Client: The target is a YbgC/FadM family acyl-CoA thioesterase from Cellvibrionales: MNDFDMKARVYIEDTDAGGIVYYANYLRFMERARTEFFRRLGYLKPALFNGFQFVVRDVSVRYLKPAFLDDELSISVALIGVSRFAFEMSQEIHRFDERLVIGFVKSVCVEEKNKRLTKMPNKLFELLQSHTIQ

The starting binder is a nanobody: EVQLVESGGGLVQPGGSLRLSCAASGFTVNFNLMSWVRQAPGKGLEWIGRIVFNGSTYYNPSLQSLVTISRDNSKNTLYLQMNSLRAEDTATYYCARVSFKPPLEPDYWGQGTTVTVSS

Folding the sequences together gives this model.
């Protein structure tokens, strides 16, 4: 099983005045889920990797249905591609069985100091390959 | 109701090309993760590749030089282009929709279309 999800409750701070999640806040839910995905793999502070970091290069999102105040959301992470320089993930946000948002994220590995594209460490690359869905 | 119908299979000579189609109904192809899978006679299932909602494609490395996945959103149809076919490419070819609910597996399959590569 190469899937993962994170649960999150919609709080008032996530919504606009009408009680609907402000569209940009779905990206924050997705980012938290990616952080917890790496935590599950043993990478507890992904933004503070030893000498390298991942930066988001591309995001695609489609908003199908709104999330409301006090909803419990499930945010999935599916690793769909990995190279020595990047990973690509598909993510969905659900309320129970109802699909609300679909997303795609590409992140690239860069050197922390100069932000130049760099290879991720072999151990991490192999670990991500083993968790890439078929 | 969800349906997937493959077509375009048949007999082809080695070195030939073939394009398979998968007509979908009951859902929108470009909002879903779609895959092609094949099964050679007497063998297990072999994943060919997938296409994501934003159009990105991913392939089994052993097949990536031989196949191309595309779709036509106006026809709600998925395609598999196959080139330089060999006898070992003889198989039944299926399209599938992949569920993001655990387990992460196909939740709907087509009936399959058979490709025979004969010298």
């Amino acid at each position: 099983m190469n899937d993962f999800d994170m649960k999150a409750r919609v709080y008032i701070e996530d919504t606009d005045a009408g009680g609907i999640v402000y569209y940009a806040n779905y990206l924050r839910f997705m980012e938290r889920a990616r952080t917890e995905f790496f935590r599950r793999l043993g990478y507890l502070k992904p933004a503070l990797f030893n000498g390298f970091q991942f930066v988001v290069r591309d995001v695609s999102v489609r908003y199908l249905k709104p999330a409301f105040l006090d909803d419990e959301l499930s945010i999935s992470v599916a690793l769909i591609g990995v190279s020595r320089f990047a990973f690509e993930m598909s993510q969905e946000i659900h309320r129970f069985d109802e699909r609300l948002v679909i997303g795609f994220v590409k992140s690239v590995c860069v050197e922390e100091k100069n932000k130049r594209l760099t290879k991720m460490p072999n151990k991490l690359f192999e670990l991500l390959q083993s968790h890439t869905i078929q | 109701e969800v349906q997937l119908v493959e077509s375009g299979g048949g007999l082809v000579q080695p070195g030939g090309s073939l394009r398979l189609s998968c007509a979908a109904s009951g859902f929108t192809v470009n909002f879903n993760l779609m895959s092609w899978v094949r099964q050679a006679p007497g063998k297990g299932l072999e994943w060919i590749g997938r296409i994501v909602f934003n159009g990105s494609t991913y392939y089994n490395p052993s097949l990536q030089s031989l196949v191309t996945i595309s779709r036509d959103n106006s026809k709600n149809t998925l395609y598999l282009q196959m080139n330089s076919l060999r006898a070992e490419d003889t198989a039944t070819y299926y399209c599938a929709r992949v569920s993001f609910k655990p387990p992460l597996e196909p939740d709907y399959w087509g009936q399959g279309t058979t490709v025979t590569v004969s010298s």

How does it sit?

Consultant: It lies across the target's strands, with CDR1 near target R62 and R99, CDR2 covering target I80 and F104, and CDR3 reaching target A78, S90 and D3. Numbering runs sequentially along each chain, not by an antibody scheme. The structures and every shift in binding are computed, with no measurement to confirm them.

Client: Binder F53 rests against target S60, I102, G103 and F104. Is F53D an upgrade over the starting design?

Consultant: No, it's a large predicted downgrade. The mutant has no reliable placement on the target. A short, charged aspartate probably cannot replace the ring on this largely nonpolar patch.

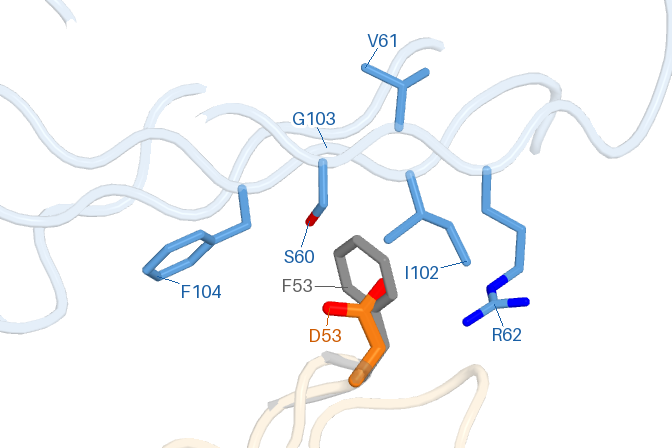
F53D beside target S60, I102, G103 and F104, with the old side chain gray, the new one orange and target residues blue. Throughout, dashed lines are the polar contacts of just the one model drawn; the discussion ignores those that don't recur across predictions.

Client: Binder Y58 lies against target I80, G81 and E88, hydrogen bonding to E88. I'm curious whether Y58F leaves the target bound more firmly.

Consultant: Yes, more firmly in the model, so this mutant becomes the current lead. Binder F58 loses the hydrogen bond, keeps the packing and adds target F104, which binder V52 now touches too. This site appears to value nonpolar contact over the hydroxyl.

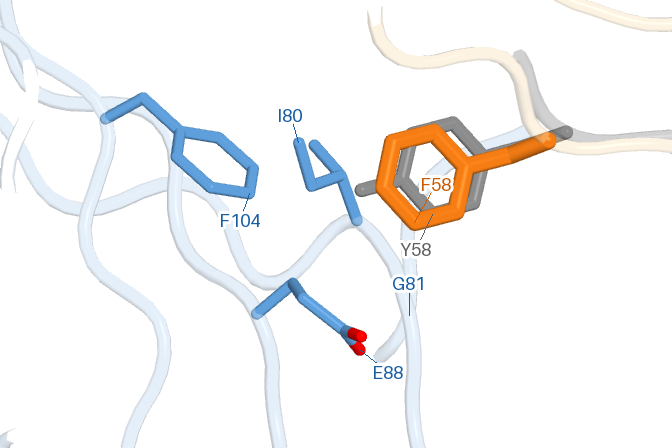
Y58F with target I80, G81, E88 and F104.

Client: In CDR3, binder P102 leans on target D3. Statement: P102H would impair recognition. True?

Consultant: Not true; predicted recognition improves, and the mutation is kept. The histidine only grazes target D3, while binder N30 gains a backbone hydrogen bond to target R62 and binder F31 reaches target L64. The local contacts don't explain the gain, though removing proline may let the loop settle differently.

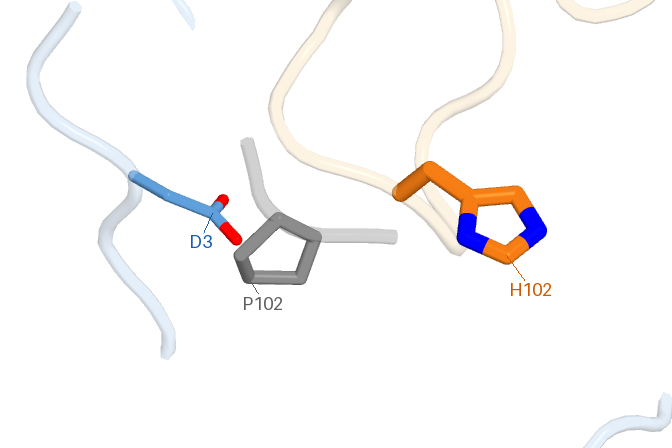
P102H with target D3.

Client: In CDR1, binder F31 contacts target R62 and L64, and its backbone bonds to target R99. Tag F31S as better, worse or tie.

Consultant: Better, by prediction, and it joins the current lead. Serine keeps the backbone bond and hydrogen bonds to target R62, while binder H102 gains a bond to target D5. A polar side chain may suit these arginine neighbours better than a phenyl ring.

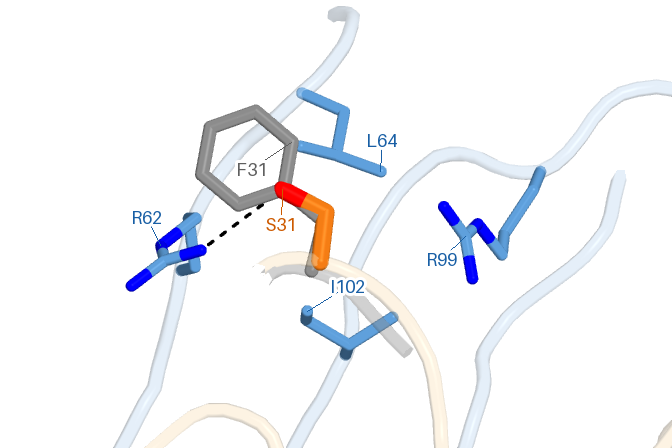
F31S with target R62, L64, R99 and I102.

Client: In CDR2, binder V52 touches target F104. Is V52I an upgrade over the current lead?

Consultant: No, it's a predicted sideways move, so valine stays. Isoleucine adds target I80, but binder N54 and F58 lose contact with target F104, which may cancel the benefit.

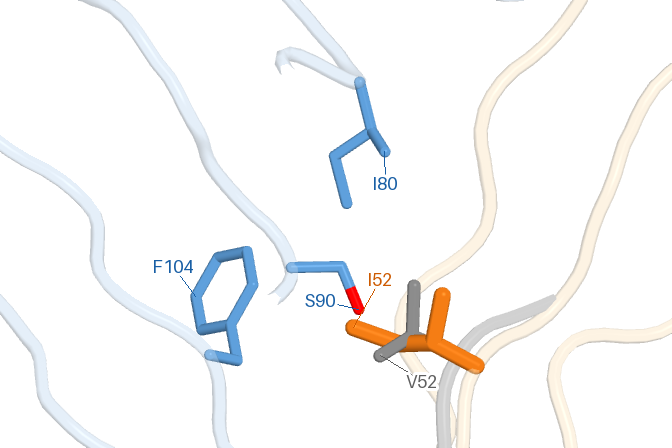
V52I with target I80, S90 and F104.

Client: Binder N32, in CDR1, hydrogen bonds to target R99. I'd appreciate your insight: does N32S hold the target more firmly?

Consultant: No, about as firmly in the model, and asparagine stays. Serine scarcely reaches target R99, and binder H102 lets go of target D5. Neither interaction seems essential.

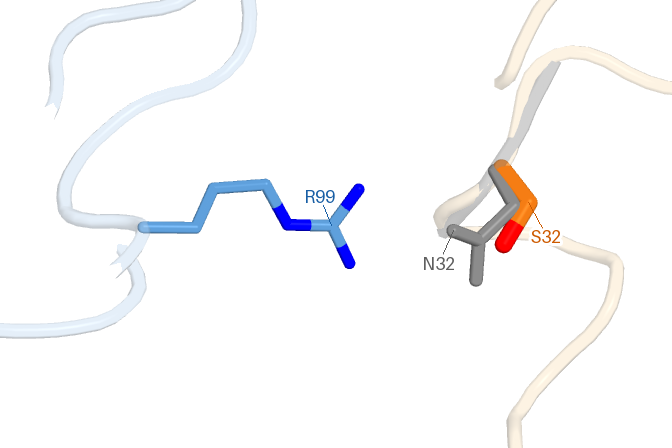
N32S with target R99.

Client: In CDR3, binder L104 sits against target D3 and A78, with a backbone bond to D3. Is it true that L104Y would impair recognition?

Consultant: Not true; predicted recognition stays steady, and leucine remains. Tyrosine meets target N2, D3 and S76 and hydrogen bonds to target D5 and the F4 backbone. Binder F100 loses target A78, however, so this looks like an even trade.

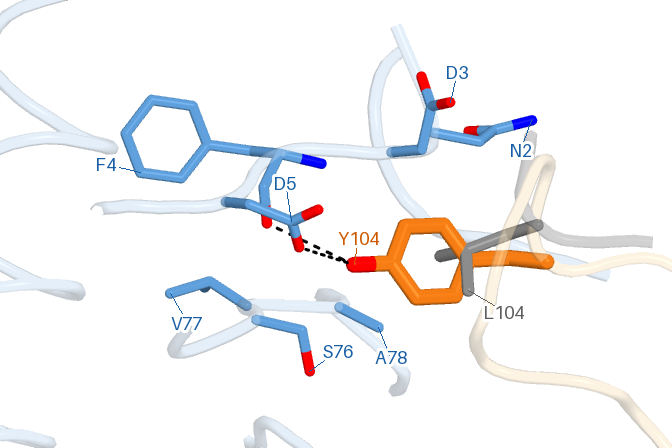
L104Y with target N2, D3, F4, D5, S76 and A78.

Client: In the same loop, binder F100 covers target A78, S90 and E92. Is F100D better, worse or a tie?

Consultant: Worse, as predicted binding goes, so it is dropped. Aspartate makes a salt bridge with target R99 and a backbone bond to target H94, but sits near the negative charge of target E92. Repulsion and lost ring packing probably outweigh the new bonds.

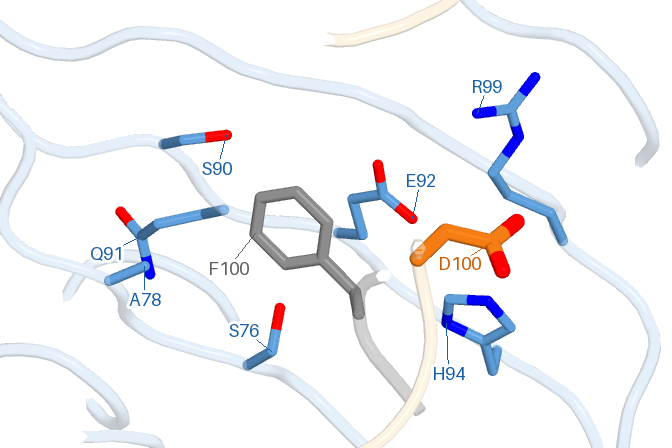
F100D with target A78, S90, E92, H94 and R99.

Client: Back at binder V52, which rests on target F104, is V52F an upgrade?

Consultant: No, it's a steep predicted downgrade. The ring contacts target S90 and F104, but binder R50 loses both its packing and its hydrogen bond at target I80. The site seems to accommodate isoleucine, whereas a ring disturbs the neighbours.

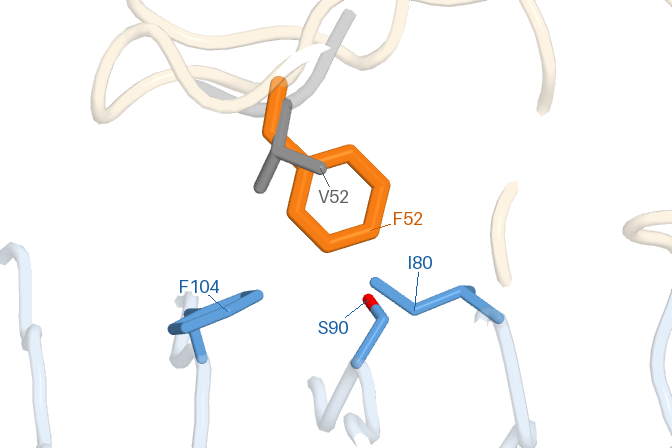
V52F with target I80, S90 and F104.

Client: Binder R50, in CDR2, lies along target I80, I133 and Q134 and hydrogen bonds to their backbones. I wonder whether R50I gives a firmer hold.

Consultant: No, the expected hold is less firm, so arginine stays. Isoleucine just brushes target I80, and CDR3 loses contacts with target D3 and D5. The likely cost is arginine's reach and its ability to donate hydrogen bonds to backbone carbonyls.

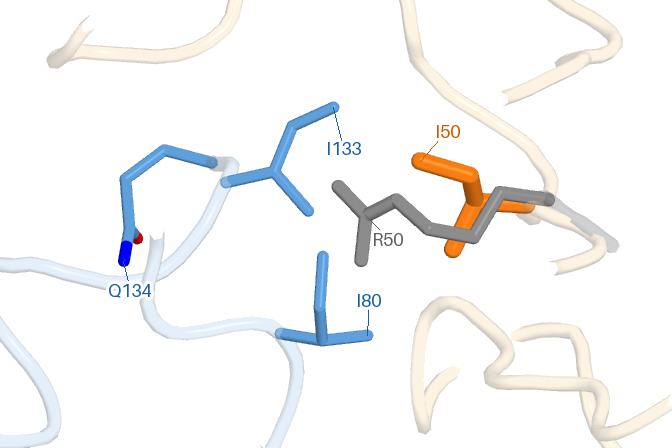
R50I with target I80, I133 and Q134.

Client: Binder L104 still contacts target D3 and A78. Statement: L104F would impair recognition. True?

Consultant: Not true; computed recognition is about level, and the current lead stands. The ring lies against target N2, D3, F4 and S76, giving up target A78, while binder R50 loses its bond to target Q134. Gains and losses apparently balance.

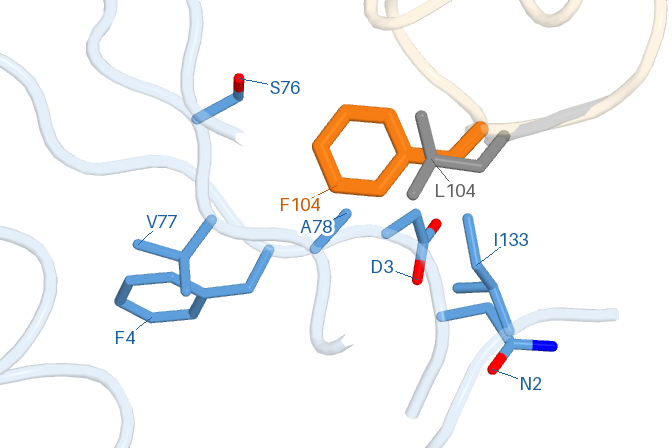
L104F with target N2, D3, F4, S76 and A78.

Client: In CDR2, binder N54 touches target S60 and F104 and hydrogen bonds to S60. How would you tag N54I: better, worse or tie?

Consultant: A predicted tie, so it isn't adopted. Isoleucine keeps target F104 but loses S60, while binder H102 picks up target D3 and F4. The lost hydrogen bond appears dispensable.

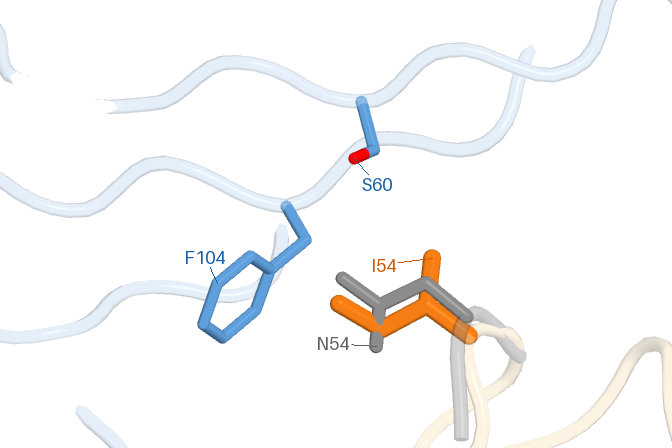
N54I with target S60 and F104.

Client: Binder F53 now spans target S60, V61, R62, I102, G103 and F104. Is F53Y an upgrade?

Consultant: No, it's a large downgrade in predicted binding. Tyrosine hydrogen bonds to the target backbone at S60, I102 and F104, yet binder N32, N54 and H102 lose contacts with target R99, S60 and D5, respectively. Fitting the hydroxyl may shift the whole binder. Together with the aspartate result, this suggests a snug site for a nonpolar ring.

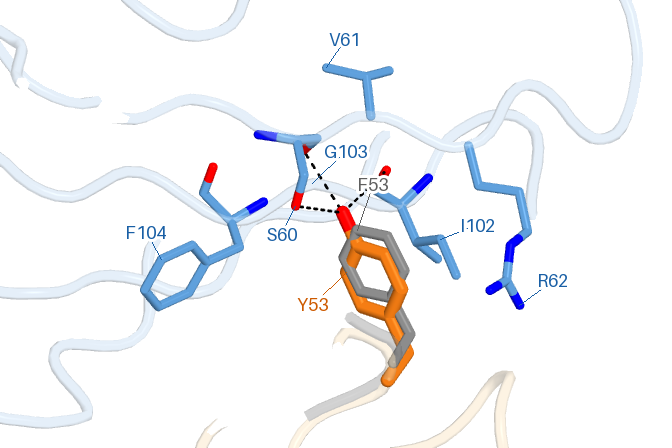
F53Y with target S60, V61, R62, I102, G103 and F104.

Client: Binder V98, in CDR3, makes no consistent target contact. I'm curious whether V98L leaves the target more firmly bound.

Consultant: Yes, more firmly by prediction, and the current lead takes on the mutation. Leucine only skims target I133, binder F100 gains target S76, and binder H102 loses its bond to target D5. So little direct contact hardly explains the gain; leucine may help position the loop.

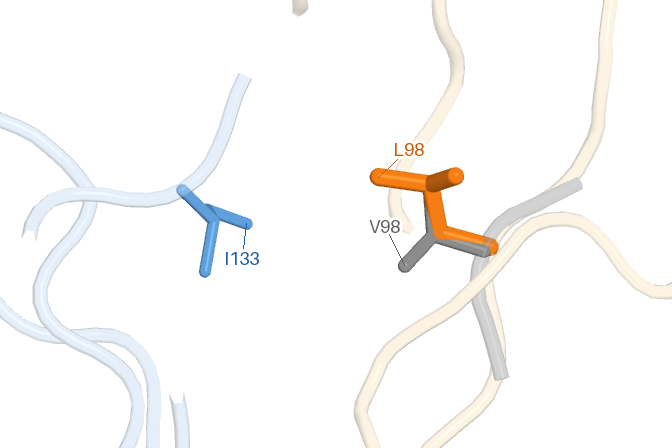
V98L with target I133.

Client: Given that light touch between binder L98 and target I133, is it true that L98H would impair recognition?

Consultant: True, predicted recognition falls sharply, so leucine stays. Histidine makes no lasting target contact, and binder F100 leaves target S76, A78 and S90 for H94. Binder K101 gains a salt bridge to target D97, but a nonpolar residue at binder position 98 seems needed to keep the nearby ring seated.

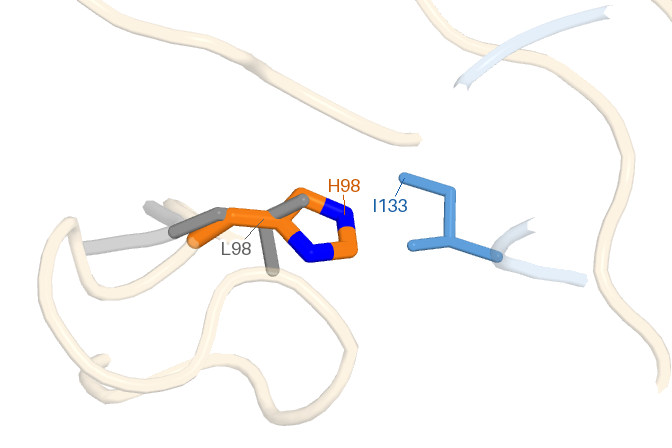
L98H with target I133.

Client: Binder L104 now touches target D3, A78 and I133, keeping its backbone bond to D3. Tag L104H: better, worse or tie.

Consultant: Worse in the model, and it is set aside. Histidine contacts target N2 and I133 without that bond, and binder F100 loses target A78 and S90. Since phenylalanine and tyrosine are tolerated in an earlier lead, histidine's weaker hydrophobic character is a likelier cause than its size.

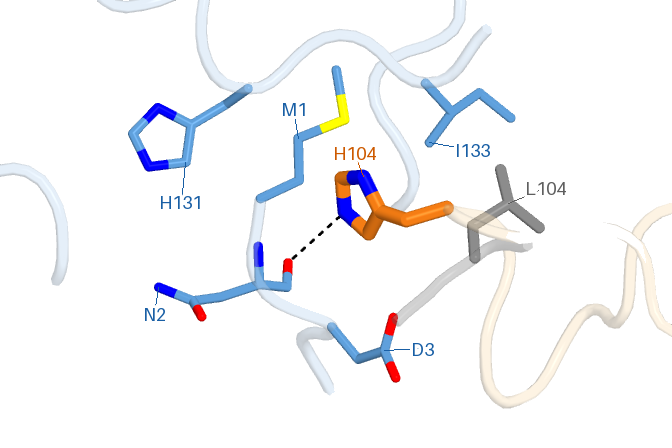
L104H with target N2, D3 and I133, the old binder overlaid on the new pose.

Client: Binder S31 hydrogen bonds to target R62 and, through its backbone, to target R99. Is S31Q an upgrade?

Consultant: No, it's a sideways move in predicted binding, so serine stays. Glutamine keeps only the backbone bond. Serine's advantage over phenylalanine therefore probably owes more to replacing the ring with something polar than to bonding with target R62.

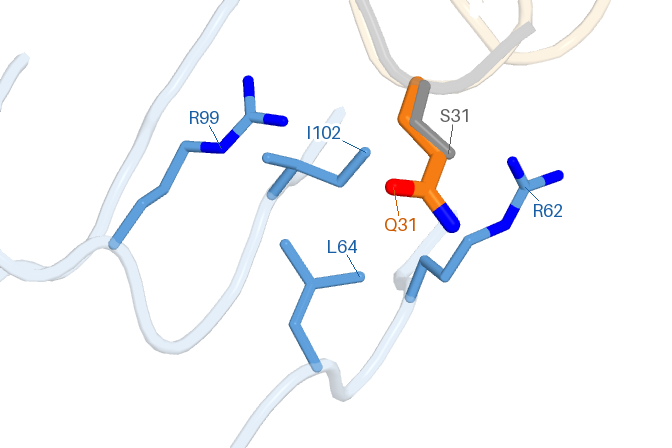
S31Q with target R62, L64, R99 and I102.

Client: Which design comes out best overall?

Consultant: The one carrying F31S, Y58F, V98L and P102H, which has a confidently modelled interface and is predicted to bind far better than the start: EVQLVESGGGLVQPGGSLRLSCAASGFTVNSNLMSWVRQAPGKGLEWIGRIVFNGSTFYNPSLQSLVTISRDNSKNTLYLQMNSLRAEDTATYYCARLSFKHPLEPDYWGQGTTVTVSS

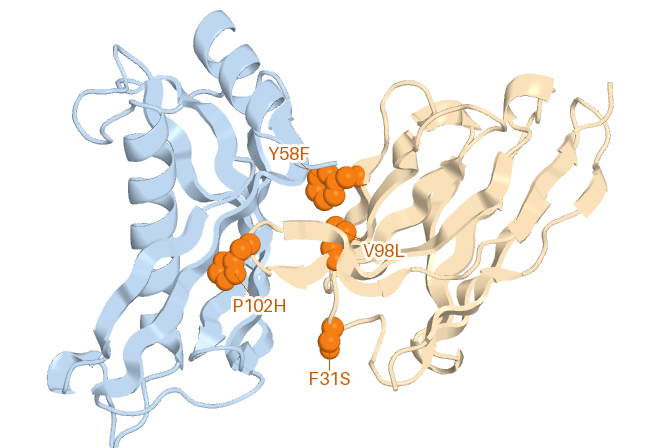
The final complex, with the target pale blue, the binder pale orange and side chains that differ from the start as orange spheres.

Client: What does this target want from a binder?

Consultant: The predictions favor phenylalanines laid across its strands: binder F53 between target S60 and F104, binder F58 over target I80 and G81, and binder F100 over target A78 and S90. They also favor arginine at binder position 50, bonding to the target backbone at I80, I133 and Q134.

Around that core, the binder is expected to do best with valine or isoleucine at 52, leucine at 98, a polar residue at 31 and histidine rather than proline at 102. Its position 104 accepts leucine, phenylalanine or tyrosine, while 32 tolerates serine and 54 isoleucine.

On the binder, the predictions argue against aspartate at 53 or 100, a ring hydroxyl at 53 or 58, a bulky ring at 52, isoleucine at 50 and histidine at 98 or 104. Extra hydrogen bonds and salt bridges appear to be poor compensation for disturbing the nonpolar fit.